# Side-chain swaps in an antibody Fv against a Haladaptatus DUF7344 protein

The target, a DUF7344 domain-containing protein from Haladaptatus (possibly just one domain of it): MVQSESIRLDAVFNILSDGERRRVMNHLTNASDGTATLEELATLGNDSAGSEVRLRHIHLPRLDAAKLIEYDARTETIRYHDSPLLENILDCCLESDPAL

The starting Fv: VH: QVQLVQSGGEVKKPGASVKVSCKASGYTFIDFPISWVRQAPGQGLEWMGWILPALGKTNYEQKFQGRVTMTTDTSTGTAYMELRSLTSDDTAVYYCARQVPAPPGRTGRHVMDVWGQGTTVTVSS VL: DIQLTQSPDSLAVSLGERATINCKSSQSLFDSKRQKNALAWYQQKPGQPPKLLIYWASSRESGVPDRFSGSGSGTDFTLTISSLQAEDVAVYYCQQSLGGHITFGGGTKVDIK

The predicted pose of the binder on its target:
């Protein structure tokens, strides 16, 4: 595996190392237009208020830095940027993950 | 354009091994699994397994577990399938195929959208 | 272990007439997460690799003519060629991907009568 591919793979695993981020990415990759609101993402788990805080301050910034999403703070809308590598890892390896 | 080009046909004796290559071009090789499917003369399609090049993770059909090894060379974009302890029942055309989630979803159940041309392996005494 | 049984093994159909191919699964192919059935259809012309026609039971792959349609749910699925053309002479295979392993039906050969 060439160095750039290894860096891409490490980035995907860093993103997928957290259960909330896996749940967010599973939602976005299954959404037909690849979009969701912060409210929609916050309600995916058991703790909507806590989830919103972690999404705003931890998860969305990390997903944006990894170039997997675009966050519009004005509309509180998330747009997924297609990553076939992440998508196929979710499908082939993580389908039975309880966080999903 | 996405293309899978396979190595040439082979004639083998029982007990030998065969290693078929599948060179991918036109897409990012590590992003998608490669499936291997064979077809004996006059028979249907038989799925053998897949490999995800990014991880080297394999999923083999039970019938072939222990006899098949799937590998990749990510630097050349080439997938390999090795089948050991050949018998005449292994005479077939062997295909590689790119495996994708069925659209419009980005995840989901897999189909094979691009196929190699096939490699004929003949096992005869 | 999901088995797919196709019927008939072969059929001959006059040009312009309807061809109907059945695929029966040993288990439901309904994917509850995606609300669709994980069944695909392939066409294999003589001397060629298979070609994807239909996925999710009823969705046509890009470039596949309108005369090809898929239907069914659960365990019973059908591929219909509404008006058979000469270039449709082939063997047709169903494929499931719901289980951890992919399986194919035994194939249905379609010829011109």
């Amino acid at each position: 595996m060439v160095q750039s591919e290894s860096i891409r793979l490490d980035a995907v695993f860093n993103i997928l190392s957290d259960g909330e981020r896996r749940r967010v990415m599973n939602h976005l990759t299954n959404a037909s237009d690849g979009t969701a609101t912060l409210e929609e993402l916050a309600t995916l788990g058991n703790d909507s208020a806590g989830s919103e805080v972690r999404l705003r301050h931890i998860h969305l910034p990390r997903l944006d830095a990894a170039k997997l999403i675009e966050y519009d703070a004005r509309t509180e809308t998330i747009r997924y940027h297609d990553s076939p590598l992440l998508e196929n890892i979710l499908d082939c390896c993580l389908e039975s993950d309880p966080a999903l | 354009q996405v293309q899978l080009v396979q190595s040439g046909g082979e004639v083998k004796k029982p007990g030998a091994s065969v290693k078929v290559s599948c060179k991918a071009s036109g897409y990012t090789f590590i992003d998608f699994p490669i499936s291997w499917v064979r077809q004996a003369p006059g028979q249907g399609l038989e799925w053998m397994g897949w490999i995800l090049p990014a991880l080297g993770k394999t999923n083999y059909e039970q019938k072939f577990q222990g006899r098949v090894t799937m590998t990749t060379d990510t630097s050349t974009g080439t997938a390999y399938m090795e089948l050991r302890s050949l018998t005449s029942d292994d005479t077939a055309v062997y295909y590689c195929a790119r495996q994708v989630p069925a659209p419009p979803g980005r995840t989901g159940r897999h189909v094979m959208d691009v196929w190699g041309q096939g490699t004929t392996v003949t096992v005869s005494s | 272990d999901i088995q797919l049984t196709q019927s008939p093994d072969s059929l001959a159909v006059s040009l312009g007439e309807r061809a109907t191919i059945n695929c029966k699964s040993s288990q439901s192919l309904f994917d509850s997460k995606r609300q669709k059935n994980a069944l695909a259809w392939y066409q294999q012309k003589p001397g060629q690799p298979p070609k994807l026609l239909i996925y999710w039971a009823s969705s046509r792959e890009s470039g596949v003519p309108d005369r090809f349609s898929g239907s069914g749910s659960g365990t019973d699925f059908t591929l219909t060629i509404s008006s058979l053309q000469a270039e449709d002479v082939a063997v047709y295979y169903c494929q499931q991907s719901l289980g951890g392993h992919i399986t194919f039906g035994g194939g249905t050969k379609v010829d011109i009568k």

The site was mostly helical, spanning target E5, R8, L9 and F13, the region from N26 to S32, and the stretch from D82 to C93. CDR-H1 sat near R8 and N88, CDR-H2 covered a hydrophobic patch, and CDR-H3 and CDR-L1 approached the surface around T29 and D91.

All structures and binding outcomes here came from calculation, and none was checked by experiment. Numbering is sequential along each chain. Binder residues carry VH or VL, and residues without a prefix are the target's. A script chose the swaps, and each mutant was built on and compared with the current lead, initially the starting Fv.

## VH D31A and VH L55F

VH D31, in CDR-H1, formed a salt bridge with R8, packed against P84 and L85, and hydrogen-bonded to N88 through its backbone. VH L55, in CDR-H2, rested on L9 and F13. Swapping them for alanine and phenylalanine was predicted to destabilize the complex severely. The mutant could not be placed reliably on the target. Losing the charge pair or crowding the hydrophobic patch could each have been responsible.

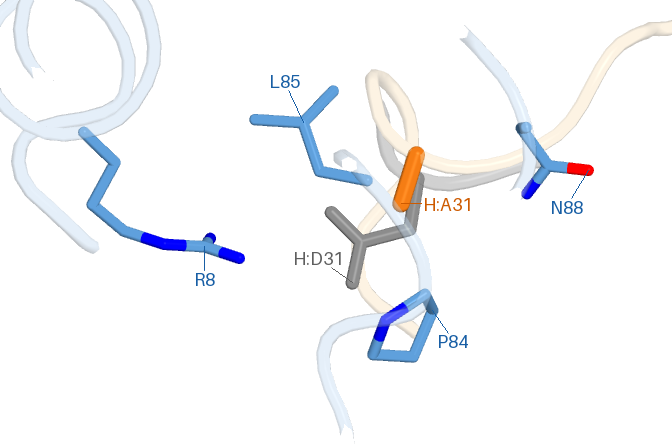
VH D31A is shown with target R8, P84, L85 and N88; in the close-ups the old side chain is gray, the new one orange and the target's residues blue. These views use one predicted model apiece and draw its polar contacts as dashes; only those that persist from model to model count as bonds in the text.

## VH L55S and VH R106K

Here VH L55 became a small polar residue, and VH R106 in CDR-H3 became lysine. The arginine had a salt bridge to D82, hydrogen bonds to the backbone of T29 and A31, and packing against T29, Y80, D82 and E87. By the score, this mutant was far inferior, and no dependable binding mode emerged. Serine probably covered L9 and F13 poorly, while lysine offered fewer hydrogen-bonding options than arginine.

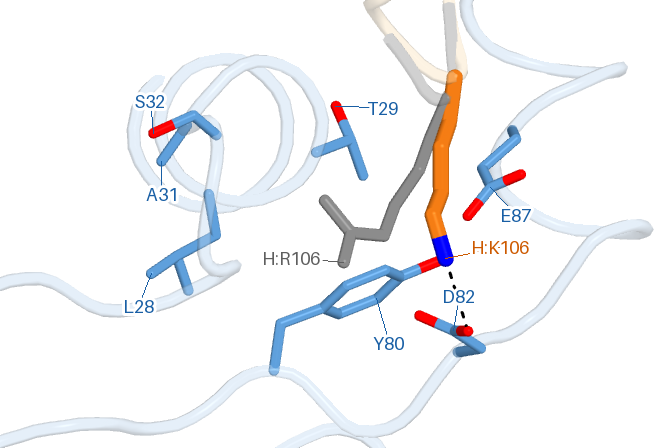
VH R106K is shown with target T29, A31, Y80, D82 and E87.

## VH F32W and VH T107I

VH F32 in CDR-H1 lay against P84. VH T107 in CDR-H3 touched T29, E87 and D91 and hydrogen-bonded to N30. With tryptophan and isoleucine in their places, predicted binding was about the same, so the current lead stayed. Tryptophan still met P84, and isoleucine lost the N30 bond but added L90 to its packing, plausibly an even trade.

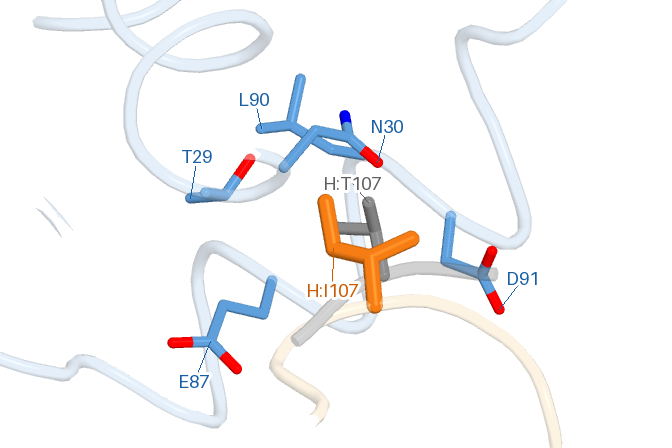
VH T107I is shown with target T29, N30, E87, L90 and D91.

## VH K57N and VH G108R

VH K57 in CDR-H2 leaned on C93, and the backbone of VH G108 in CDR-H3 hydrogen-bonded to D91. The asparagine and arginine mutant was predicted to bind much worse. Its position on the target was uncertain. Arginine near an aspartate looks attractive, but it may have disturbed a loop shape that relied on glycine, and the shorter asparagine may have fallen short of C93.

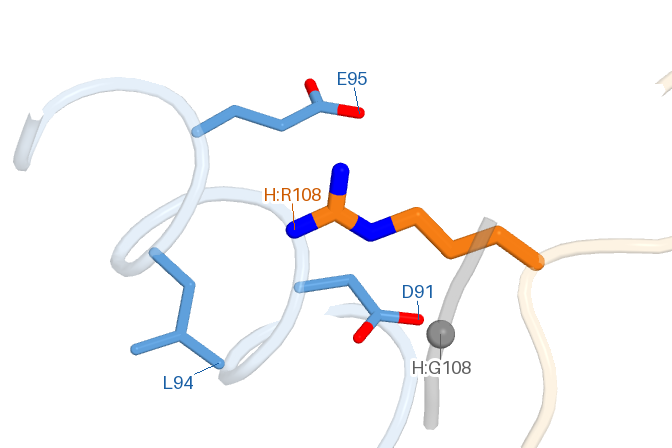
VH G108R is shown with target D91, L94 and E95.

## VH D31V and VH R106P

These swaps replaced the salt-bridge partners of R8 and D82 with valine and proline. A large destabilization was predicted, and the modelling settled on no trustworthy arrangement. Neither new side chain could pair with a charge, and proline also removed a backbone NH and restricted CDR-H3, so several causes were possible.

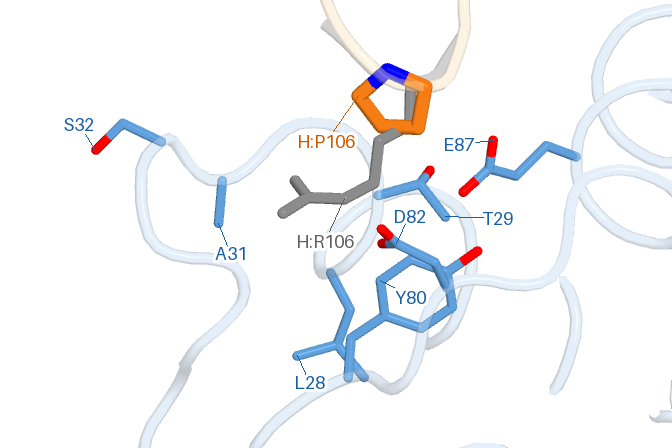
VH R106P is shown with target T29, A31, Y80, D82 and E87.

## VH P53A and VH R106K

VH P53 in CDR-H2 had no lasting contact with the target. Its swap to alanine came with lysine at VH R106, the residue that bridged to D82 and bonded to T29 and A31. The mutant was inferior by the score.

Lysine kept the salt bridge and packing but lost both hydrogen bonds, so charge alone may not have replaced arginine. Alanine made no steady contact, though it may have loosened CDR-H2: VH L55 shifted from L9 to I89, and VH K57 left C93.

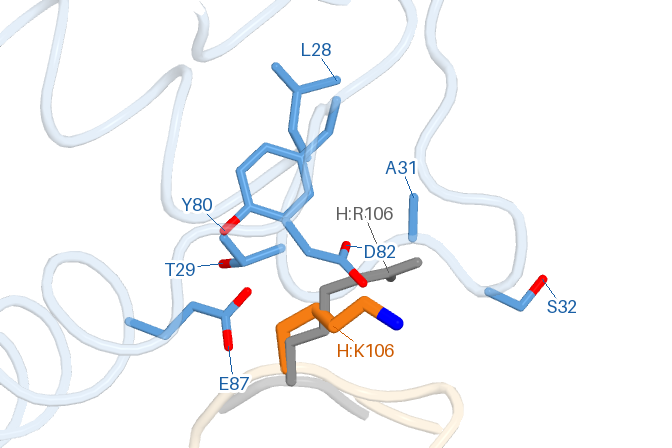
VH R106K is shown with target T29, A31, Y80, D82 and E87.

## VH L55V and VL R34K

VH L55, on L9 and F13, was shortened to valine. VL R34 in CDR-L1, which formed a salt bridge with D91, became lysine. Together they were predicted to stabilize the complex, and this mutant became the current lead.

Valine retained only F13, and lysine moved to pack on N30. VH D31 also lost P84, and VH T107 lost its N30 bond. These contacts did not explain the gain, although valine at least kept a compact hydrophobic group on the patch.

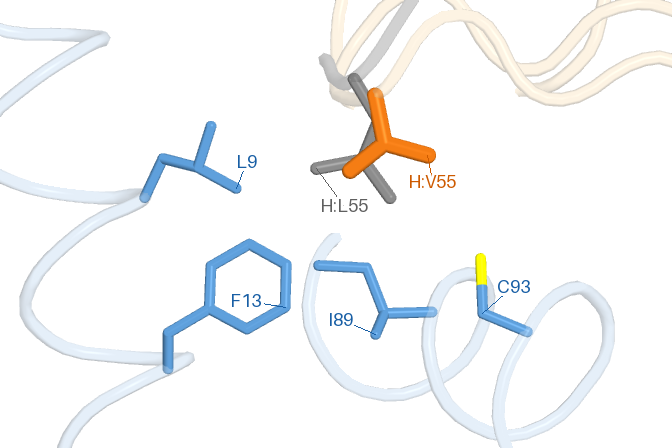
VH L55V is shown with target L9, F13, I89 and C93.

## VH I30V and VH P104H

VH I30 in CDR-H1 packed against M1 and E5, while VH P104 in CDR-H3 had no regular target partner. Valine and histidine left the score essentially level, and neither was kept. Valine held E5 but lost M1, histidine grazed D82, and VH H110 lost its hydrogen bond to D91. These changes were apparently minor or offset one another.

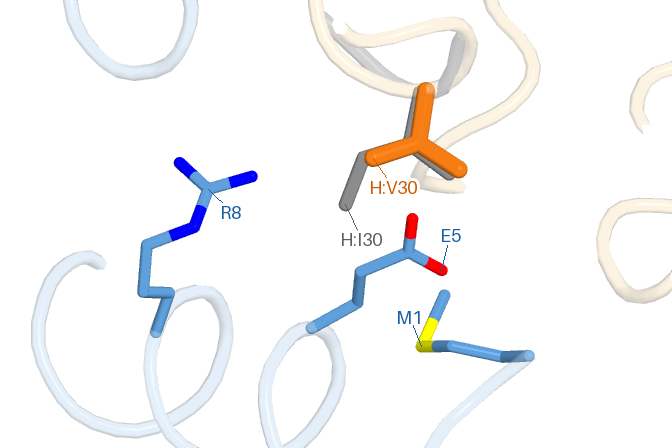
VH I30V is shown with target M1, E5 and R8.

## VH F32G and VH P101N

This mutant removed the VH F32 ring from P84 and put asparagine at VH P101, a CDR-H3 residue that skimmed E87, N88 and D91. It was predicted to bind about as well as the current lead, which stayed.

Glycine only brushed N88, while asparagine hydrogen-bonded to E87. VH D31 shifted from L85 to P84, and VH H110 lost its D91 bond. The new hydrogen bond may have compensated for the missing ring.

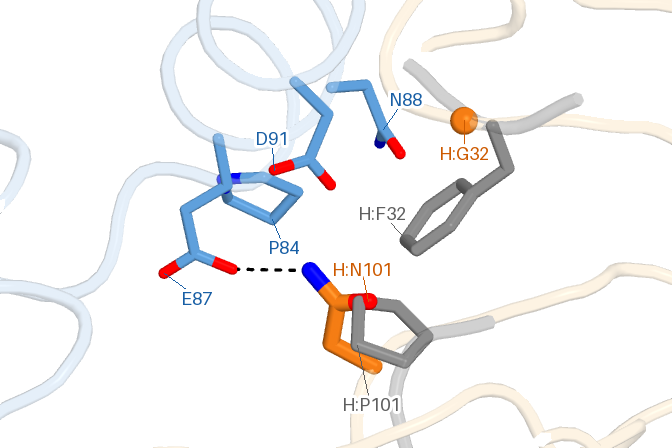
VH P101N and VH F32G are shown with target P84, E87, N88 and D91.

## VH F32P and VH A54G

VH F32, against P84, became proline. VH A54 in CDR-H2, in light contact with M1, L9 and L85, became glycine. Predicted binding was far worse, with no convincing placement of the Fv. Since glycine at VH 32 had been tolerated in another pairing, backbone effects seemed likelier than loss of the ring: proline could have distorted CDR-H1, or glycine could have loosened CDR-H2.

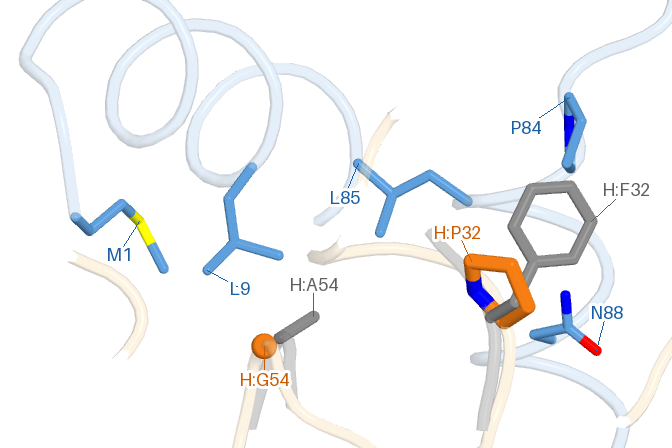
VH F32P and VH A54G, laid onto the earlier design's pose, are shown with target M1, L9, P84, L85 and N88.

## VH P104H and VH M112W

Neither VH P104 nor VH M112, both in CDR-H3, touched the target consistently. With histidine and tryptophan there, the mutant was superior by the score and took over as the current lead.

Histidine just reached D82, and tryptophan made no steady contact. Elsewhere, VH V55 gained L9 and VH Q99 hydrogen-bonded to N88, suggesting an indirect effect on how the loops sat. The histidine had made no net difference alongside VH I30V, which hinted at a role for tryptophan without isolating it.

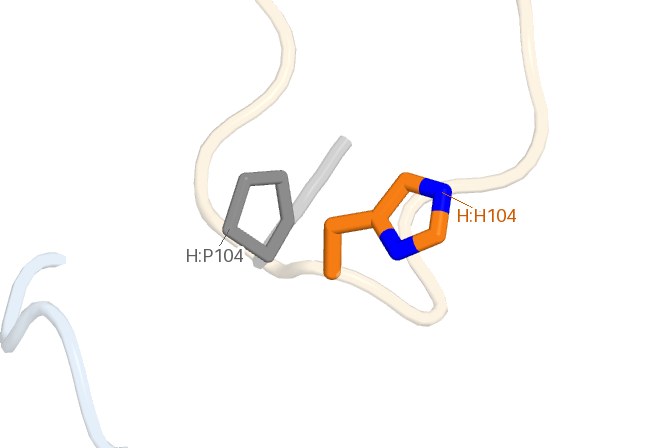
VH P104H is shown, with no target residue close enough to be drawn.

## VH D31S and VH A54W

Serine replaced VH D31, which engaged R8, L85 and N88, and tryptophan replaced VH A54, which lay lightly against M1, L9 and L85. The pair was predicted to destabilize the complex greatly, and no binding geometry could be trusted. Serine could not supply the charge for R8, and the indole may have been too large for the space beside the target.

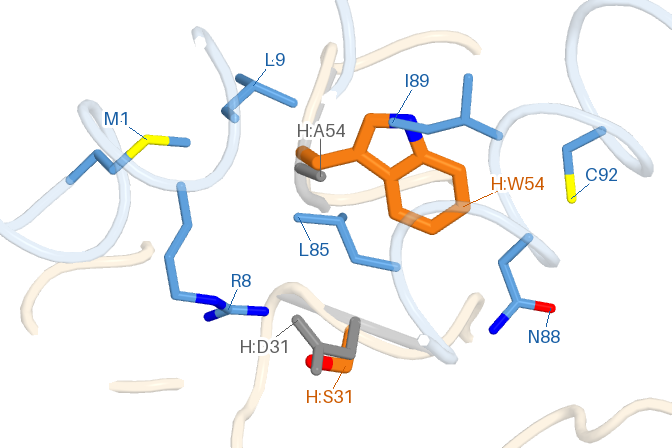
VH D31S and VH A54W, laid onto the earlier design's pose, are shown with target M1, R8, L9, L85, N88, I89 and C92.

## VH D31Q and VH F32N

Neutral amides went in at VH D31, the partner of R8, L85 and N88, and at VH F32, the partner of P84. The score put this mutant far below the current lead.

Glutamine preserved the L85 packing and the backbone bond to N88, but not the salt bridge. Asparagine left P84 and only grazed N88, and VH V55 lost L9. Because the ring had been dispensable once before, the missing negative charge was the stronger suspect.

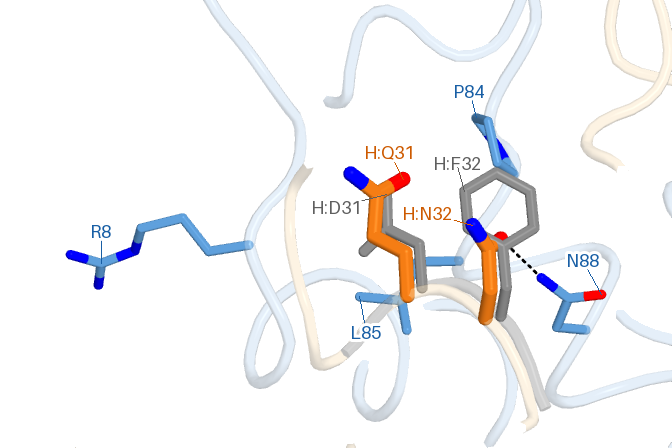
VH D31Q and VH F32N are shown with target R8, P84, L85 and N88.

## VH G105A and VH R109P

In CDR-H3, VH G105 passed close to T29 and E87, and VH R109 packed on D91. Alanine and proline made the mutant much inferior by the score.

Neither new residue held a target contact. VH R106 regained its D82 salt bridge and VH T107 its N30 bond, but VH L52 lost C92, VH V55 lost L9, and VH D31 moved from L85 to P84. A more constrained CDR-H3 may have shifted the Fv away from the hydrophobic patch.

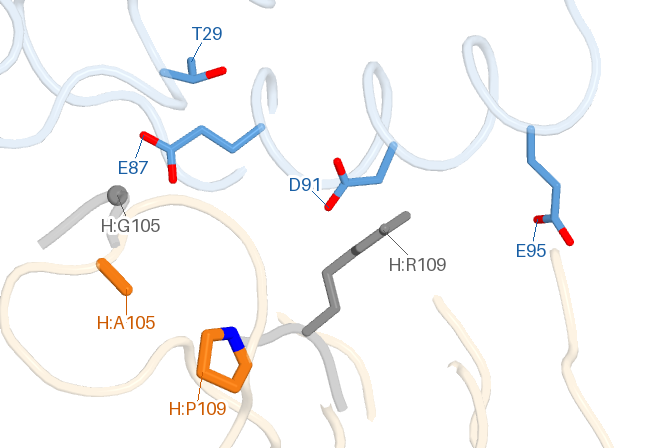
VH R109P and VH G105A are shown with target T29, E87, D91 and E95.

## VH L52I and VH G105L

VH L52 in CDR-H2 packed against N88, I89 and C92, and VH G105 skirted T29 and E87. With isoleucine and leucine, the Fv was predicted to bind far worse and could not be positioned with confidence. Branching nearer the backbone may have spoiled the fit at VH 52. Alternatively, VH 105 may have needed glycine, which would also fit the alanine result.

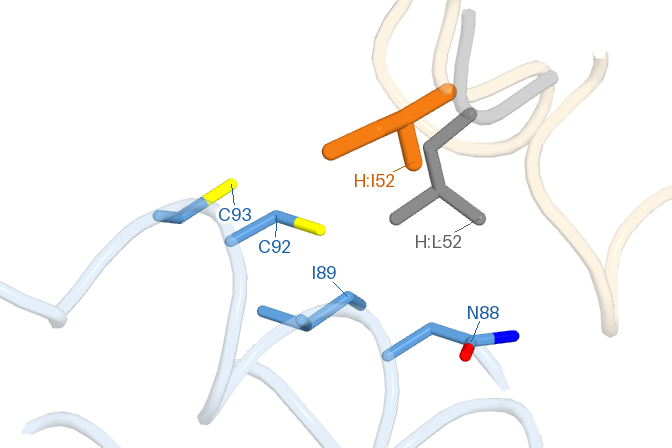
VH L52I is shown with target N88, I89, C92 and C93.

## VH T28E and VH P101T

VH T28 in CDR-H1 only just reached R8, and VH P101 had no steady contact in the current lead. Glutamate and threonine were predicted to stabilize the complex, and both were carried forward.

Glutamate formed a salt bridge with R8, despite lying near the like charge of E5, and threonine packed on E87. VH K57 gained a hydrogen bond to the C92 backbone, while VH V55 lost L9. Extra negative charge at R8 was a plausible benefit, though the threonine may have contributed too.

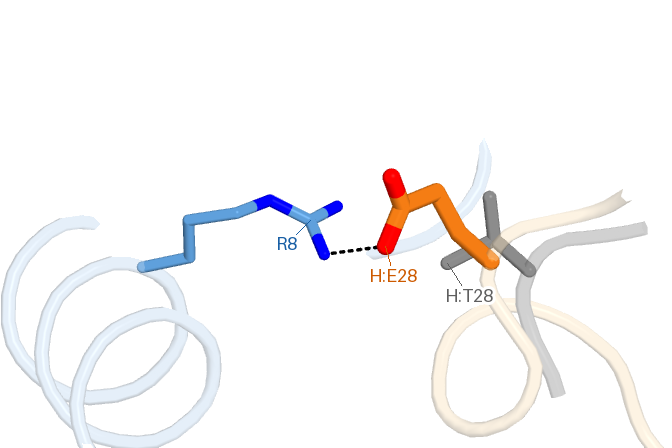
VH T28E is shown with target R8.

## VH D31K and VL K34R

This mutant reversed the charge of VH D31, which paired with R8 and contacted L85 and N88. It also restored arginine at VL K34, which packed on N30 and bonded to the T29 backbone. The complex was predicted to be strongly destabilized.

VL R34 recovered the D91 salt bridge in place of the lysine's contacts. VH K31 kept L85 and N88 but put a positive charge beside R8, and repulsion there was the likeliest cause. VH I30 and framework VH T74 also lost their contacts with M1, and VH K57 lost its C92 bond.

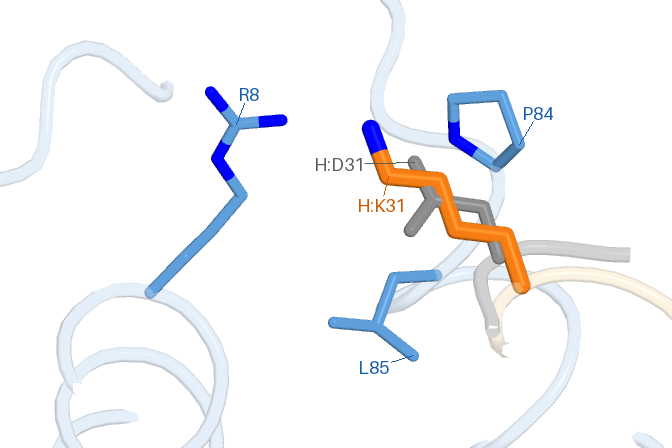
VH D31K is shown with target R8, P84 and L85.

## The final design and what this target wants

The best design overall carried VH T28E, L55V, P101T, P104H and M112W, together with VL R34K. It was predicted to bind far better than the starting Fv, with a confidently modelled interface.

Its sequence: VH: QVQLVQSGGEVKKPGASVKVSCKASGYEFIDFPISWVRQAPGQGLEWMGWILPAVGKTNYEQKFQGRVTMTTDTSTGTAYMELRSLTSDDTAVYYCARQVTAPHGRTGRHVWDVWGQGTTVTVSS VL: DIQLTQSPDSLAVSLGERATINCKSSQSLFDSKKQKNALAWYQQKPGQPPKLLIYWASSRESGVPDRFSGSGSGTDFTLTISSLQAEDVAVYYCQQSLGGHITFGGGTKVDIK

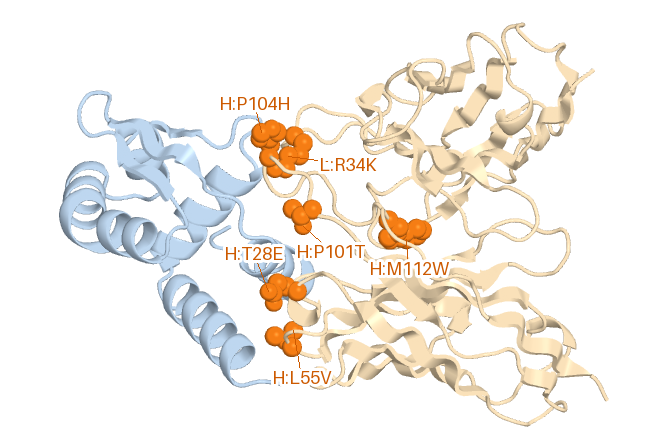
The whole final complex is shown with the target pale blue, the binder pale orange and the side chains that differ from the start as orange spheres.

Every swap came paired with another, so preferences at single positions remained inferences. The predictions most consistently favored negative charge facing R8, supplied by VH D31 and VH E28. Every mutant that replaced VH D31, whether with a nonpolar, polar or positive residue, was predicted to bind far worse.

Over F13, I89 and C92, the predictions favored hydrophobic side chains of the right shape: VH W50, L52 and V55, with a small VH A54 alongside and VH K57 reaching C92 and C93. VH I30 and T74 held M1, and VH P33 and F32 covered N88 and P84, although VH 32 tolerated some variation.

Around N26, T29, N30 and E87, they favored long, hydrogen-bonding side chains at VH R106 and VL K34, and a small polar residue at VH 101. The starting salt bridges to D82 and D91 were absent from the final interface, and mutants that restored either still scored far lower. The changes to avoid, on these predictions, were removing the acid at VH 31, replacing VH R106 or the glycines at VH 105 and 108, adding bulk at VH 54 or 55, and putting new prolines into the contacting loops.